# A nanobody against a HicB-like antitoxin

The surface that this nanobody covers on its target, a bacterial HicB-like antitoxin domain-containing protein, has three parts. A helical face displays aliphatic side chains and a tyrosine between glutamates, neighboring strands offer another tyrosine and a glutamine, and loops add acidic and basic groups.

Target sequence: MAKQRKLHVLEYELAVKVNKDPSGGFVAKSLVWKDCYAQGDTIDEVTNEIASVAASLIELYKEEGLTIPLKEKKTSKAIFRIPVYTS

Starting nanobody (VHH): QLQLVETGGGLVKPGGSLRLSCVVSGFSIRHYGFAWVRQAPGKELEWVSSIQGVTGRTYYEDSVKGRFTISTDNAKNTLYLQMSSLKPEDTAVYYCARSPGPRTTEGLVHWGQGTQVTVSS

Predicted starting complex, target first:
């Protein structure tokens, strides 16, 4: 039976689905980033593994200038009033 | 755009070896996960092996463990399936595809045209 979880990886939220494999072990997949997946022997192992895969993918996509298809974590963004210059 | 082309199939005797190639164009193979899948005549599509491009982590279907090795060459943007100790039941058309993970044939995209592997005496 699939179990959904939300992980935090760098500045992003990673929603994952963890399924038990019929032959043993677990497979974790991102709900939205199809190339972001992992396999492990326990739920803890596969959770750690997919977080590691996601971190690697995020860093690679940033380096290559590609869009990361994940929602950013809620941050305390400073709200700046835009200065008005009279020039 | 992402395109995949399989090559390297052929006729081989039982116990023989073949290396399949999947040349990827349009994007770096490091960005994606890939799989080899196969379909024997009259049978359903079967997952064979997967590789996570960014980490190099590999996964294998139980019947091919120890006989098949999936790998990549980032410089050539190519993934491989080295097949050894081939058996008649390995006879199939083999495809590479971008894959949403191991142990599934669903959600595959950007299929190549396939390459025939025939294992026969």

Residues are numbered sequentially along each chain, not by an antibody scheme. All structures and changes in binding described here come from computation, not from measurement.

At the start, the binder's CDR1 reaches from target Asp35 to the helix around Leu60 and Tyr61. CDR2 lies along that helix and the strand bearing Tyr37 and Gln39, while CDR3 meets Asp21, Asp35 and Tyr37. Each variant is made from, and compared with, the parent sequence, meaning the best design so far.

## S99A

Ser99 in the binder's CDR3 only grazes target Lys34, Asp35 and Tyr37. S99A is predicted to have a neutral influence on binding and is not kept. Alanine grazes the same residues, which suggests that the hydroxyl contributes little.

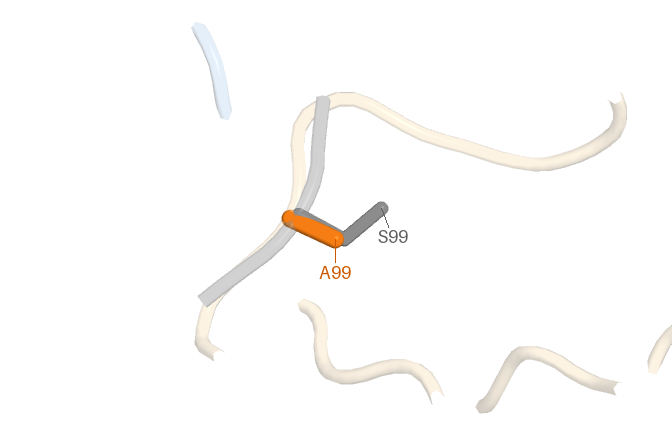
S99A, with no target residue near enough to draw; close-ups show the old side chain in gray, the new in orange and any target residues in blue. Only one of the repeated predictions is pictured each time, with dashes for its possible hydrogen bonds; the discussion ignores those that don't recur across predictions.

## Q52I

Gln52 in CDR2 hydrogen-bonds to the backbone of target Asp35 and rests against Val53. Q52I gives about the same predicted affinity, so the parent sequence stands. Isoleucine leans on target Tyr37 instead, and binder Ile51 loses its backbone bond to that residue. New nonpolar contact may offset the lost hydrogen bonds.

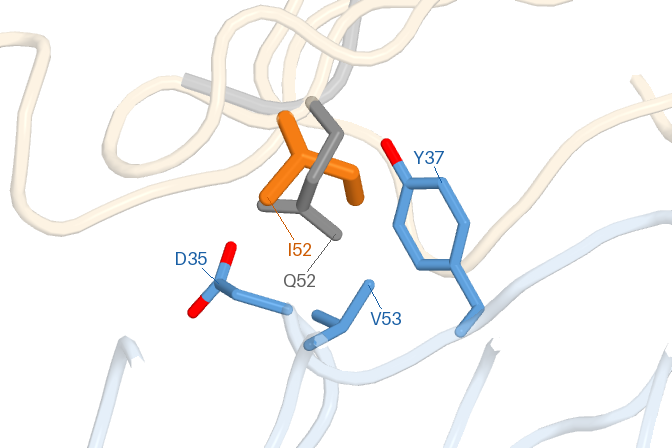
Q52I with target Asp35, Tyr37 and Val53.

## Q52G

Q52G removes the side chain that reaches target Asp35 and Val53. With this mutation, affinity is expected to decrease, and glutamine stays. No reliable model of the complex emerges. Since isoleucine is tolerated, the position probably needs some bulk, whether polar or not.

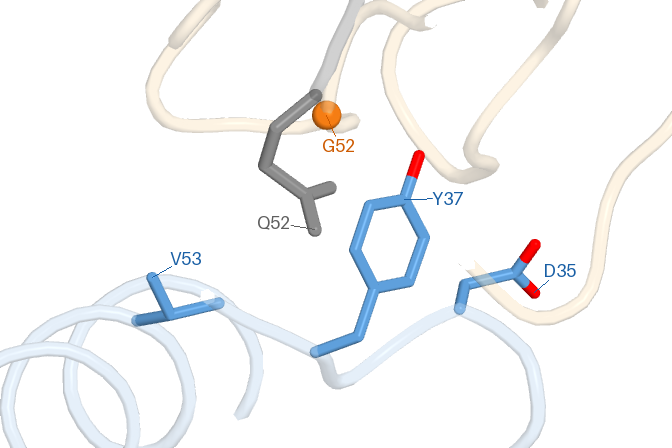
Q52G with target Asp35, Tyr37 and Val53.

## G33D

Gly33 in CDR1 makes a backbone hydrogen bond to target Asp35. Against the parent sequence, G33D is predicted to bind far worse and is discarded. Its binding geometry is uncertain, but a carboxylate here would plausibly crowd a close backbone approach and repel Asp35.

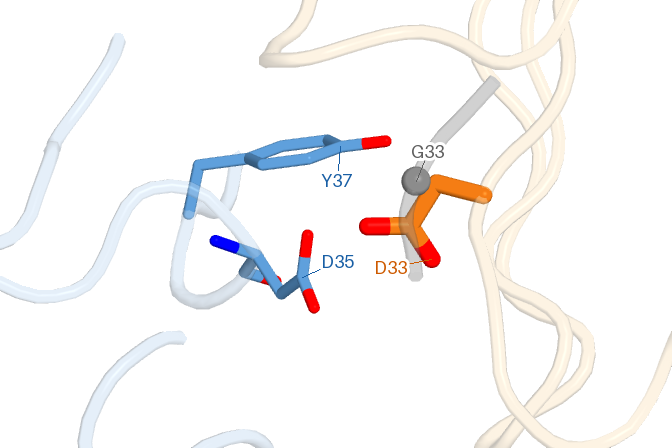
G33D beside target Asp35 and Tyr37.

## R57H

Arg57 in CDR2 forms a salt bridge with target Glu49. The R57H variant's computed affinity is roughly maintained, and arginine is retained. Histidine hydrogen-bonds to the same glutamate, so a polar partner seems sufficient without a full ion pair.

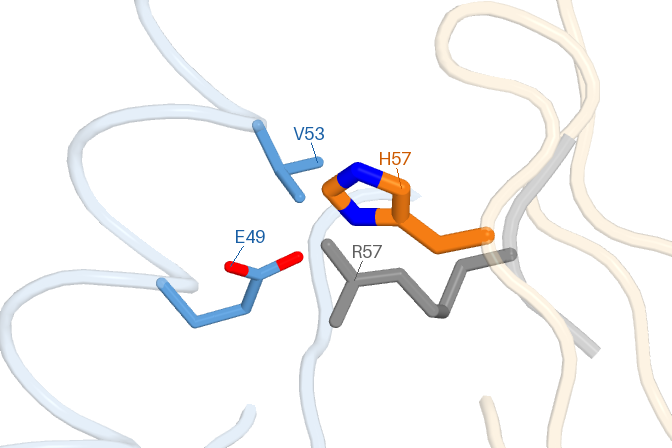
R57H with target Glu49 and Val53.

## R98Y

Arg98 in CDR3 pairs its charge with target Asp35. R98Y is predicted to disfavor binding and is dropped. The variant cannot be placed on the target with confidence. The likely cost is the salt bridge, which a neutral phenol cannot supply.

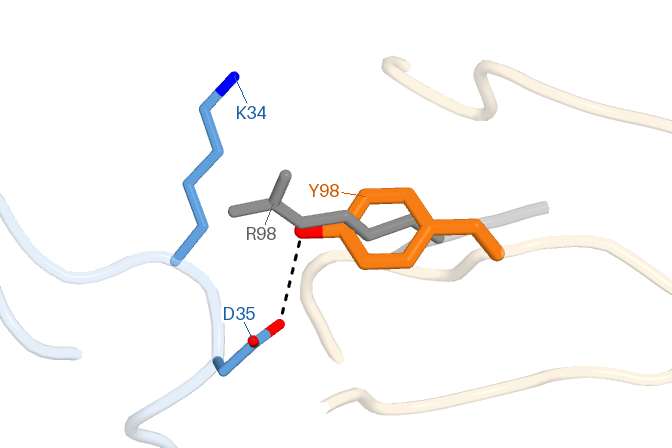
R98Y near target Lys34 and Asp35.

## S50T

Ser50 in CDR2 makes only glancing contact with target Tyr37. S50T yields predicted parity and is not adopted. Threonine is similarly peripheral. Among nearby shifts, binder Gln52 gains a hydrogen bond to the Tyr37 backbone as Ile51 loses its own bond to that residue, and these changes may cancel.

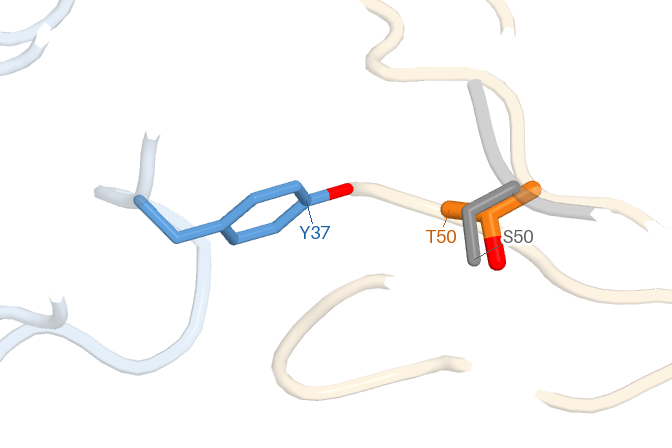
S50T beside target Tyr37.

## I51M

Ile51 in CDR2 has a backbone hydrogen bond to target Tyr37. With I51M, modelled affinity stays about where it is, and the parent sequence is unchanged. Methionine keeps the bond, as suits an interaction that does not use the binder's side chain.

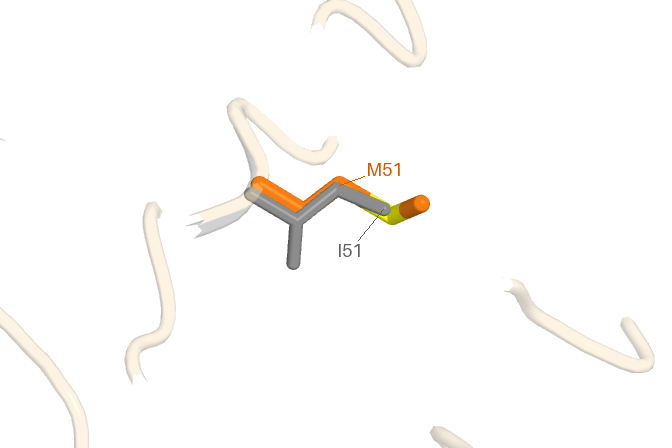
I51M, with no target residue close enough to be shown.

## T55Y

Thr55 in CDR2 sits against Val53 on the target helix. Compared with the parent sequence, T55Y is a poorer predicted binder and is set aside. There is no dependable structure to explain this, though an aromatic ring may be too large for the space beside the helix.

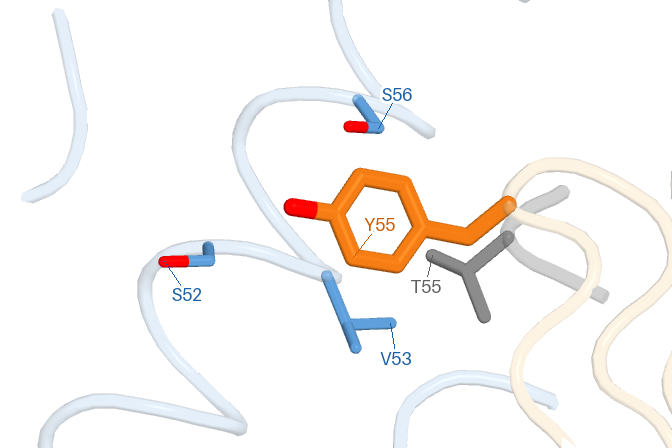
T55Y with target Ser52, Val53 and Ser56.

## Y59Q

Tyr59 in CDR2 lies against Gln39 on a target strand. The Y59Q variant's predicted affinity increases, and it becomes the parent sequence. Glutamine preserves the contact and adds a hydrogen bond to Gln39, while binder Gln52 gains a hydrogen bond to the backbone of target Tyr37 and nestles against that residue. An amide can both donate and accept hydrogen bonds, which probably makes it a good match for the target's glutamine.

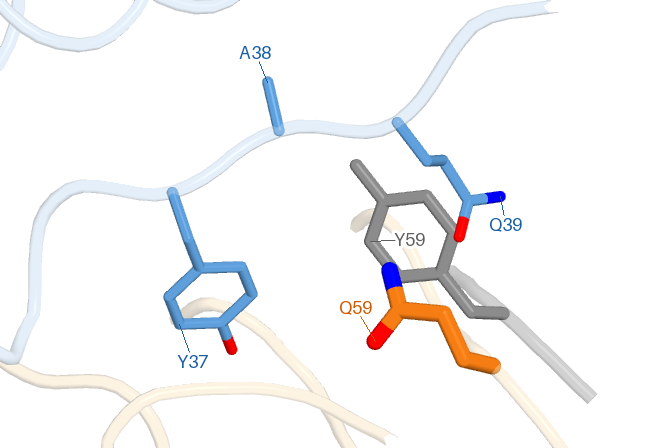
Y59Q with target Tyr37, Ala38 and Gln39.

## Y32N

Tyr32 in CDR1 presses against target Asp35. Y32N strongly disfavors binding in the prediction and is rejected. No trustworthy arrangement of the complex is found. The ring may both cover Asp35 and brace the loop around binder Gly33, roles that the smaller asparagine would fill poorly.

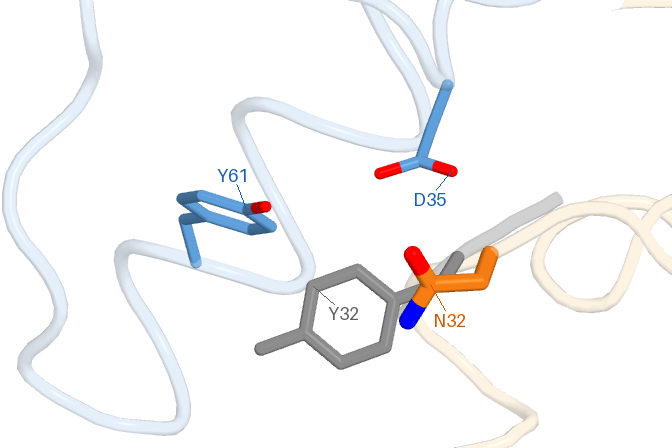
Y32N with target Asp35 and Tyr61.

## Q52K/P100F

Binder Gln52 now bonds to the backbone of target Asp35 and Tyr37 and contacts Val53, while Pro100 in CDR3 rests on target Lys34. Q52K/P100F brings a large loss of predicted affinity, and neither mutation is kept. The new contacts cannot be modelled reliably. Burying a lysine charge or replacing a rigid proline with a bulky ring could each be costly, and the pair does not tell them apart.

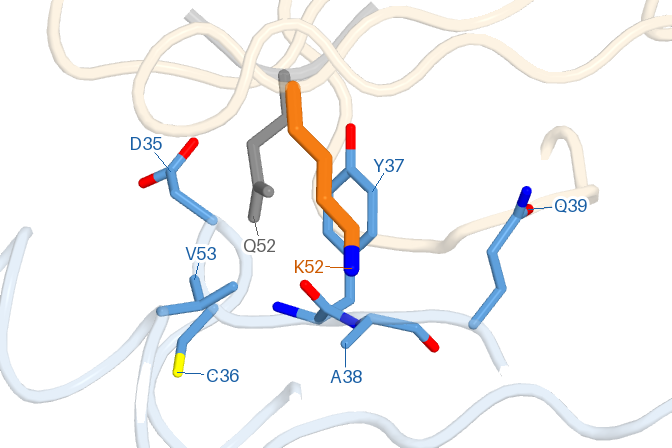
Q52K, with the variant laid onto the earlier design's pose, among target Asp35, Cys36, Tyr37, Ala38, Gln39 and Val53.

## T55I

In the current parent sequence, binder Thr55 just brushes target Val53. With T55I, affinity is expected to fall, so threonine remains. Isoleucine makes only faint contact with target Glu49 and Val53. As with tyrosine, a larger and more hydrophobic side chain seems to find no pocket here.

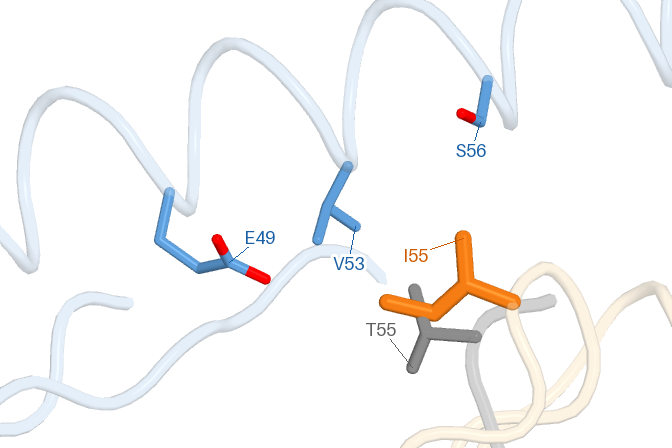
T55I with target Glu49, Val53 and Ser56.

## P102R

Pro102 in CDR3 lies on target Tyr37. Relative to the parent sequence, P102R is computed to bind worse and is not carried forward. Arginine gives up Tyr37 and merely skims target Asp21, Val27 and Gln39, and binder His31 loses its backbone bond to Tyr61. Proline fits well against aromatic rings, and a long flexible chain appears to be a poor substitute.

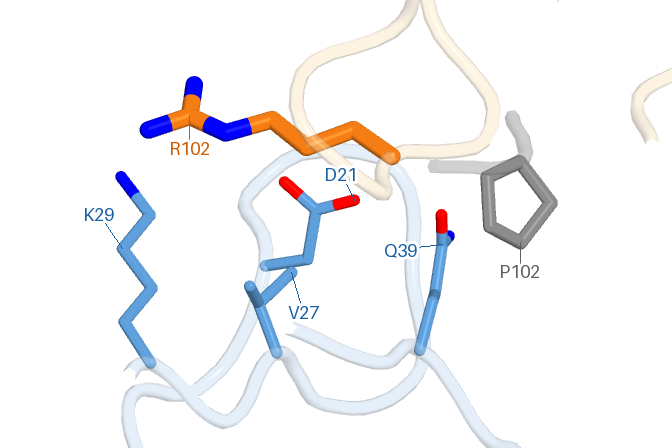
P102R, with the old binder laid onto the new pose, near target Asp21, Val27, Lys29 and Gln39.

## V109D

Val109 in CDR3 has no persistent contact with the target. The V109D variant's modelled affinity rises, and the mutation joins Y59Q in the parent sequence. Aspartate forms a salt bridge with target Lys34, and binder Gly107 gains a backbone hydrogen bond to the same lysine. A complementary charge probably recruits this stretch of CDR3 into the interface.

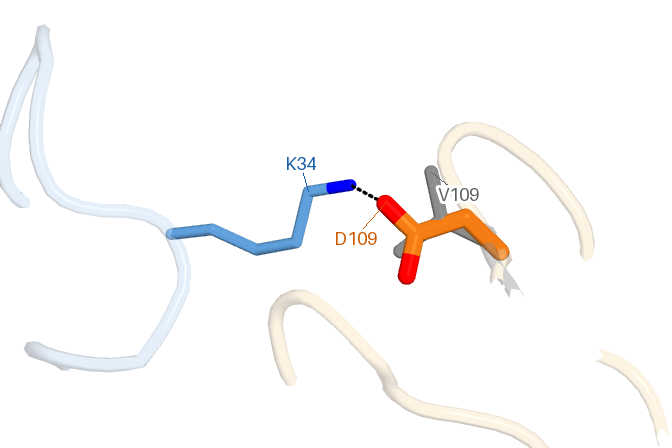
V109D with target Lys34.

## Q59Y/S99A

Binder Gln59 hydrogen-bonds to target Gln39, and Ser99 lightly touches Lys34, Asp35 and Tyr37 of the target. Together, Q59Y/S99A is predicted to disfavor binding, and the parent sequence holds. Tyrosine contacts Tyr37 and Gln39 without the hydrogen bond, and binder Arg30 and His31 lose their polar links to target Glu64. Because S99A alone is neutral and Y59Q alone favorable in the starting design, position 59 is the likelier cause.

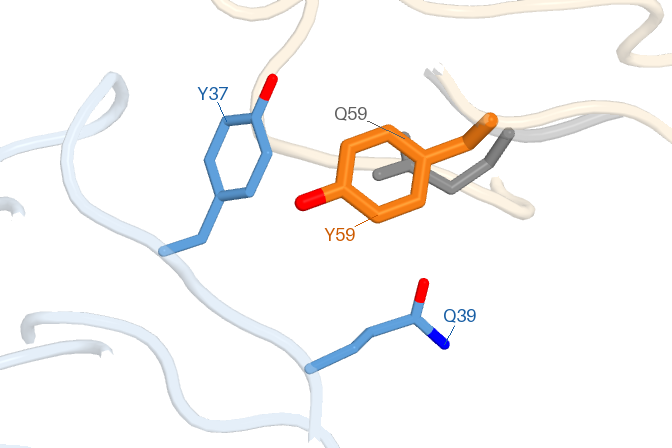
Q59Y with target Tyr37 and Gln39.

## R30M/H31L

In CDR1, Arg30 contacts target Leu60 and forms a salt bridge with Glu64. Its neighbor His31 sits among target Leu60, Tyr61, Glu64 and Leu66, with a hydrogen bond to Glu64 and a backbone bond to Tyr61. R30M/H31L gives a gain in predicted affinity, and both mutations enter the parent sequence.

Leu31 keeps the backbone bond and the contacts with Leu60, Tyr61 and Leu66, whereas Met30 only skirts target Leu57 and Leu60. The links to Glu64 disappear, and binder Arg57 settles against Glu49. This largely nonpolar patch may reward hydrophobic cover more than polar bonds that compete with water, although neither mutation can be credited alone.

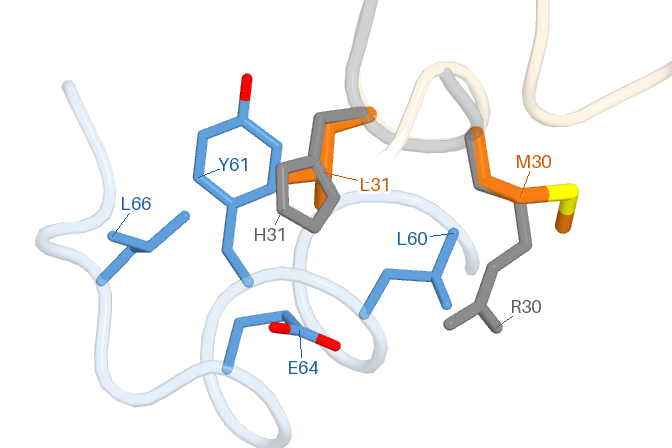
R30M/H31L with target Leu60, Tyr61, Glu64 and Leu66.

## T55S

Binder Thr55 still has only marginal contact with target Val53. With T55S, affinity is expected to hold about steady, and the mutation is not taken up. Serine makes no lasting contact. Elsewhere, binder Gln52 and Arg103 gain contacts, while Leu31 leaves target Leu66 and Arg57 loses its salt bridge to Glu49. Alongside the tyrosine and isoleucine variants, this suggests that position 55 suits a small polar residue.

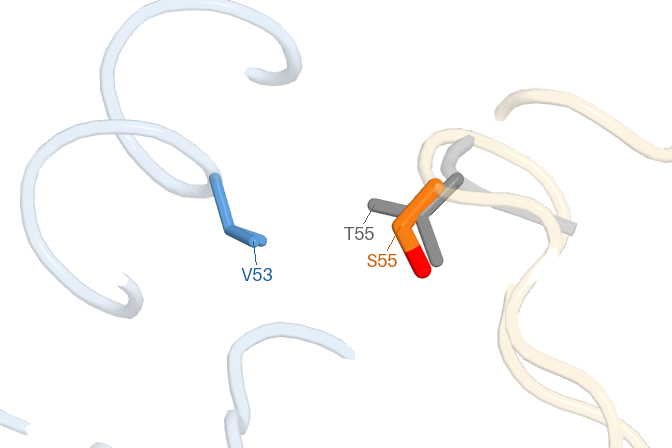
T55S beside target Val53.

## P102A

P102A removes the binder's proline ring from its place against target Tyr37. Set against the parent sequence, the variant is predicted to bind far worse, and proline stays. Alanine has no stable target contact. Binder Leu31 also loses its backbone bond to Tyr61, and Arg57 and Arg103 fit less closely against Glu49 and Asp21. As with P102R, the distant changes suggest that proline helps seat the whole binder.

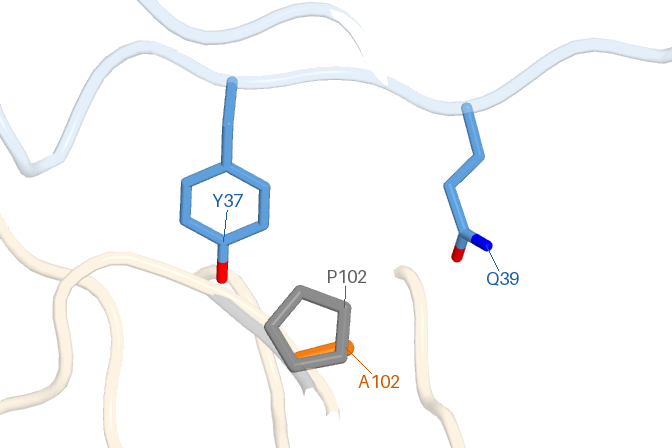
P102A with target Tyr37 and Gln39.

## What this target wants from a binder

The best design of the series is R30M/H31L/Y59Q/V109D. It is predicted to bind far better than the start, and its interface is modelled with moderate confidence.

Final sequence: QLQLVETGGGLVKPGGSLRLSCVVSGFSIMLYGFAWVRQAPGKELEWVSSIQGVTGRTQYEDSVKGRFTISTDNAKNTLYLQMSSLKPEDTAVYYCARSPGPRTTEGLDHWGQGTQVTVSS

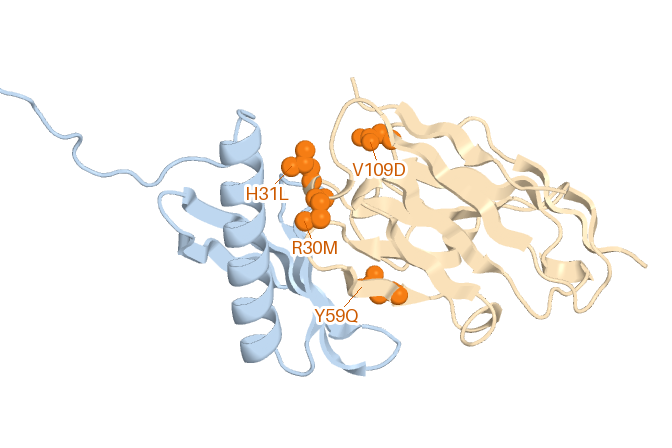
The final complex, with the target in pale blue, the binder in pale orange and side chains that differ from the start as orange spheres.

On the target's helical face, the predictions favor nonpolar cover, with binder Leu31 (tested only together with Met30) against Leu60, Tyr61 and nearby Leu66, and binder Val54 against Ser56, Leu57 and Leu60. Around target Asp35, they favor the binder's aromatic Tyr32, unencumbered Gly33 and positive Arg98. Along the strand, they favor proline at binder position 102 against Tyr37, an amide at 59 facing Gln39, and a medium-sized neutral residue such as glutamine or isoleucine at 52.

Complementary charges complete the modelled interface: binder Asp109 meets target Lys34, Arg103 meets Asp21, and Arg57 meets Glu49, where histidine serves about as well. Conservative mutations at binder positions 50, 51 and 99 make little difference on their own. The predictions argue against an acidic side chain at 33, added bulk at 55, glycine at 52, the Q52K/P100F pair, and giving up Tyr32, Arg98 or Pro102.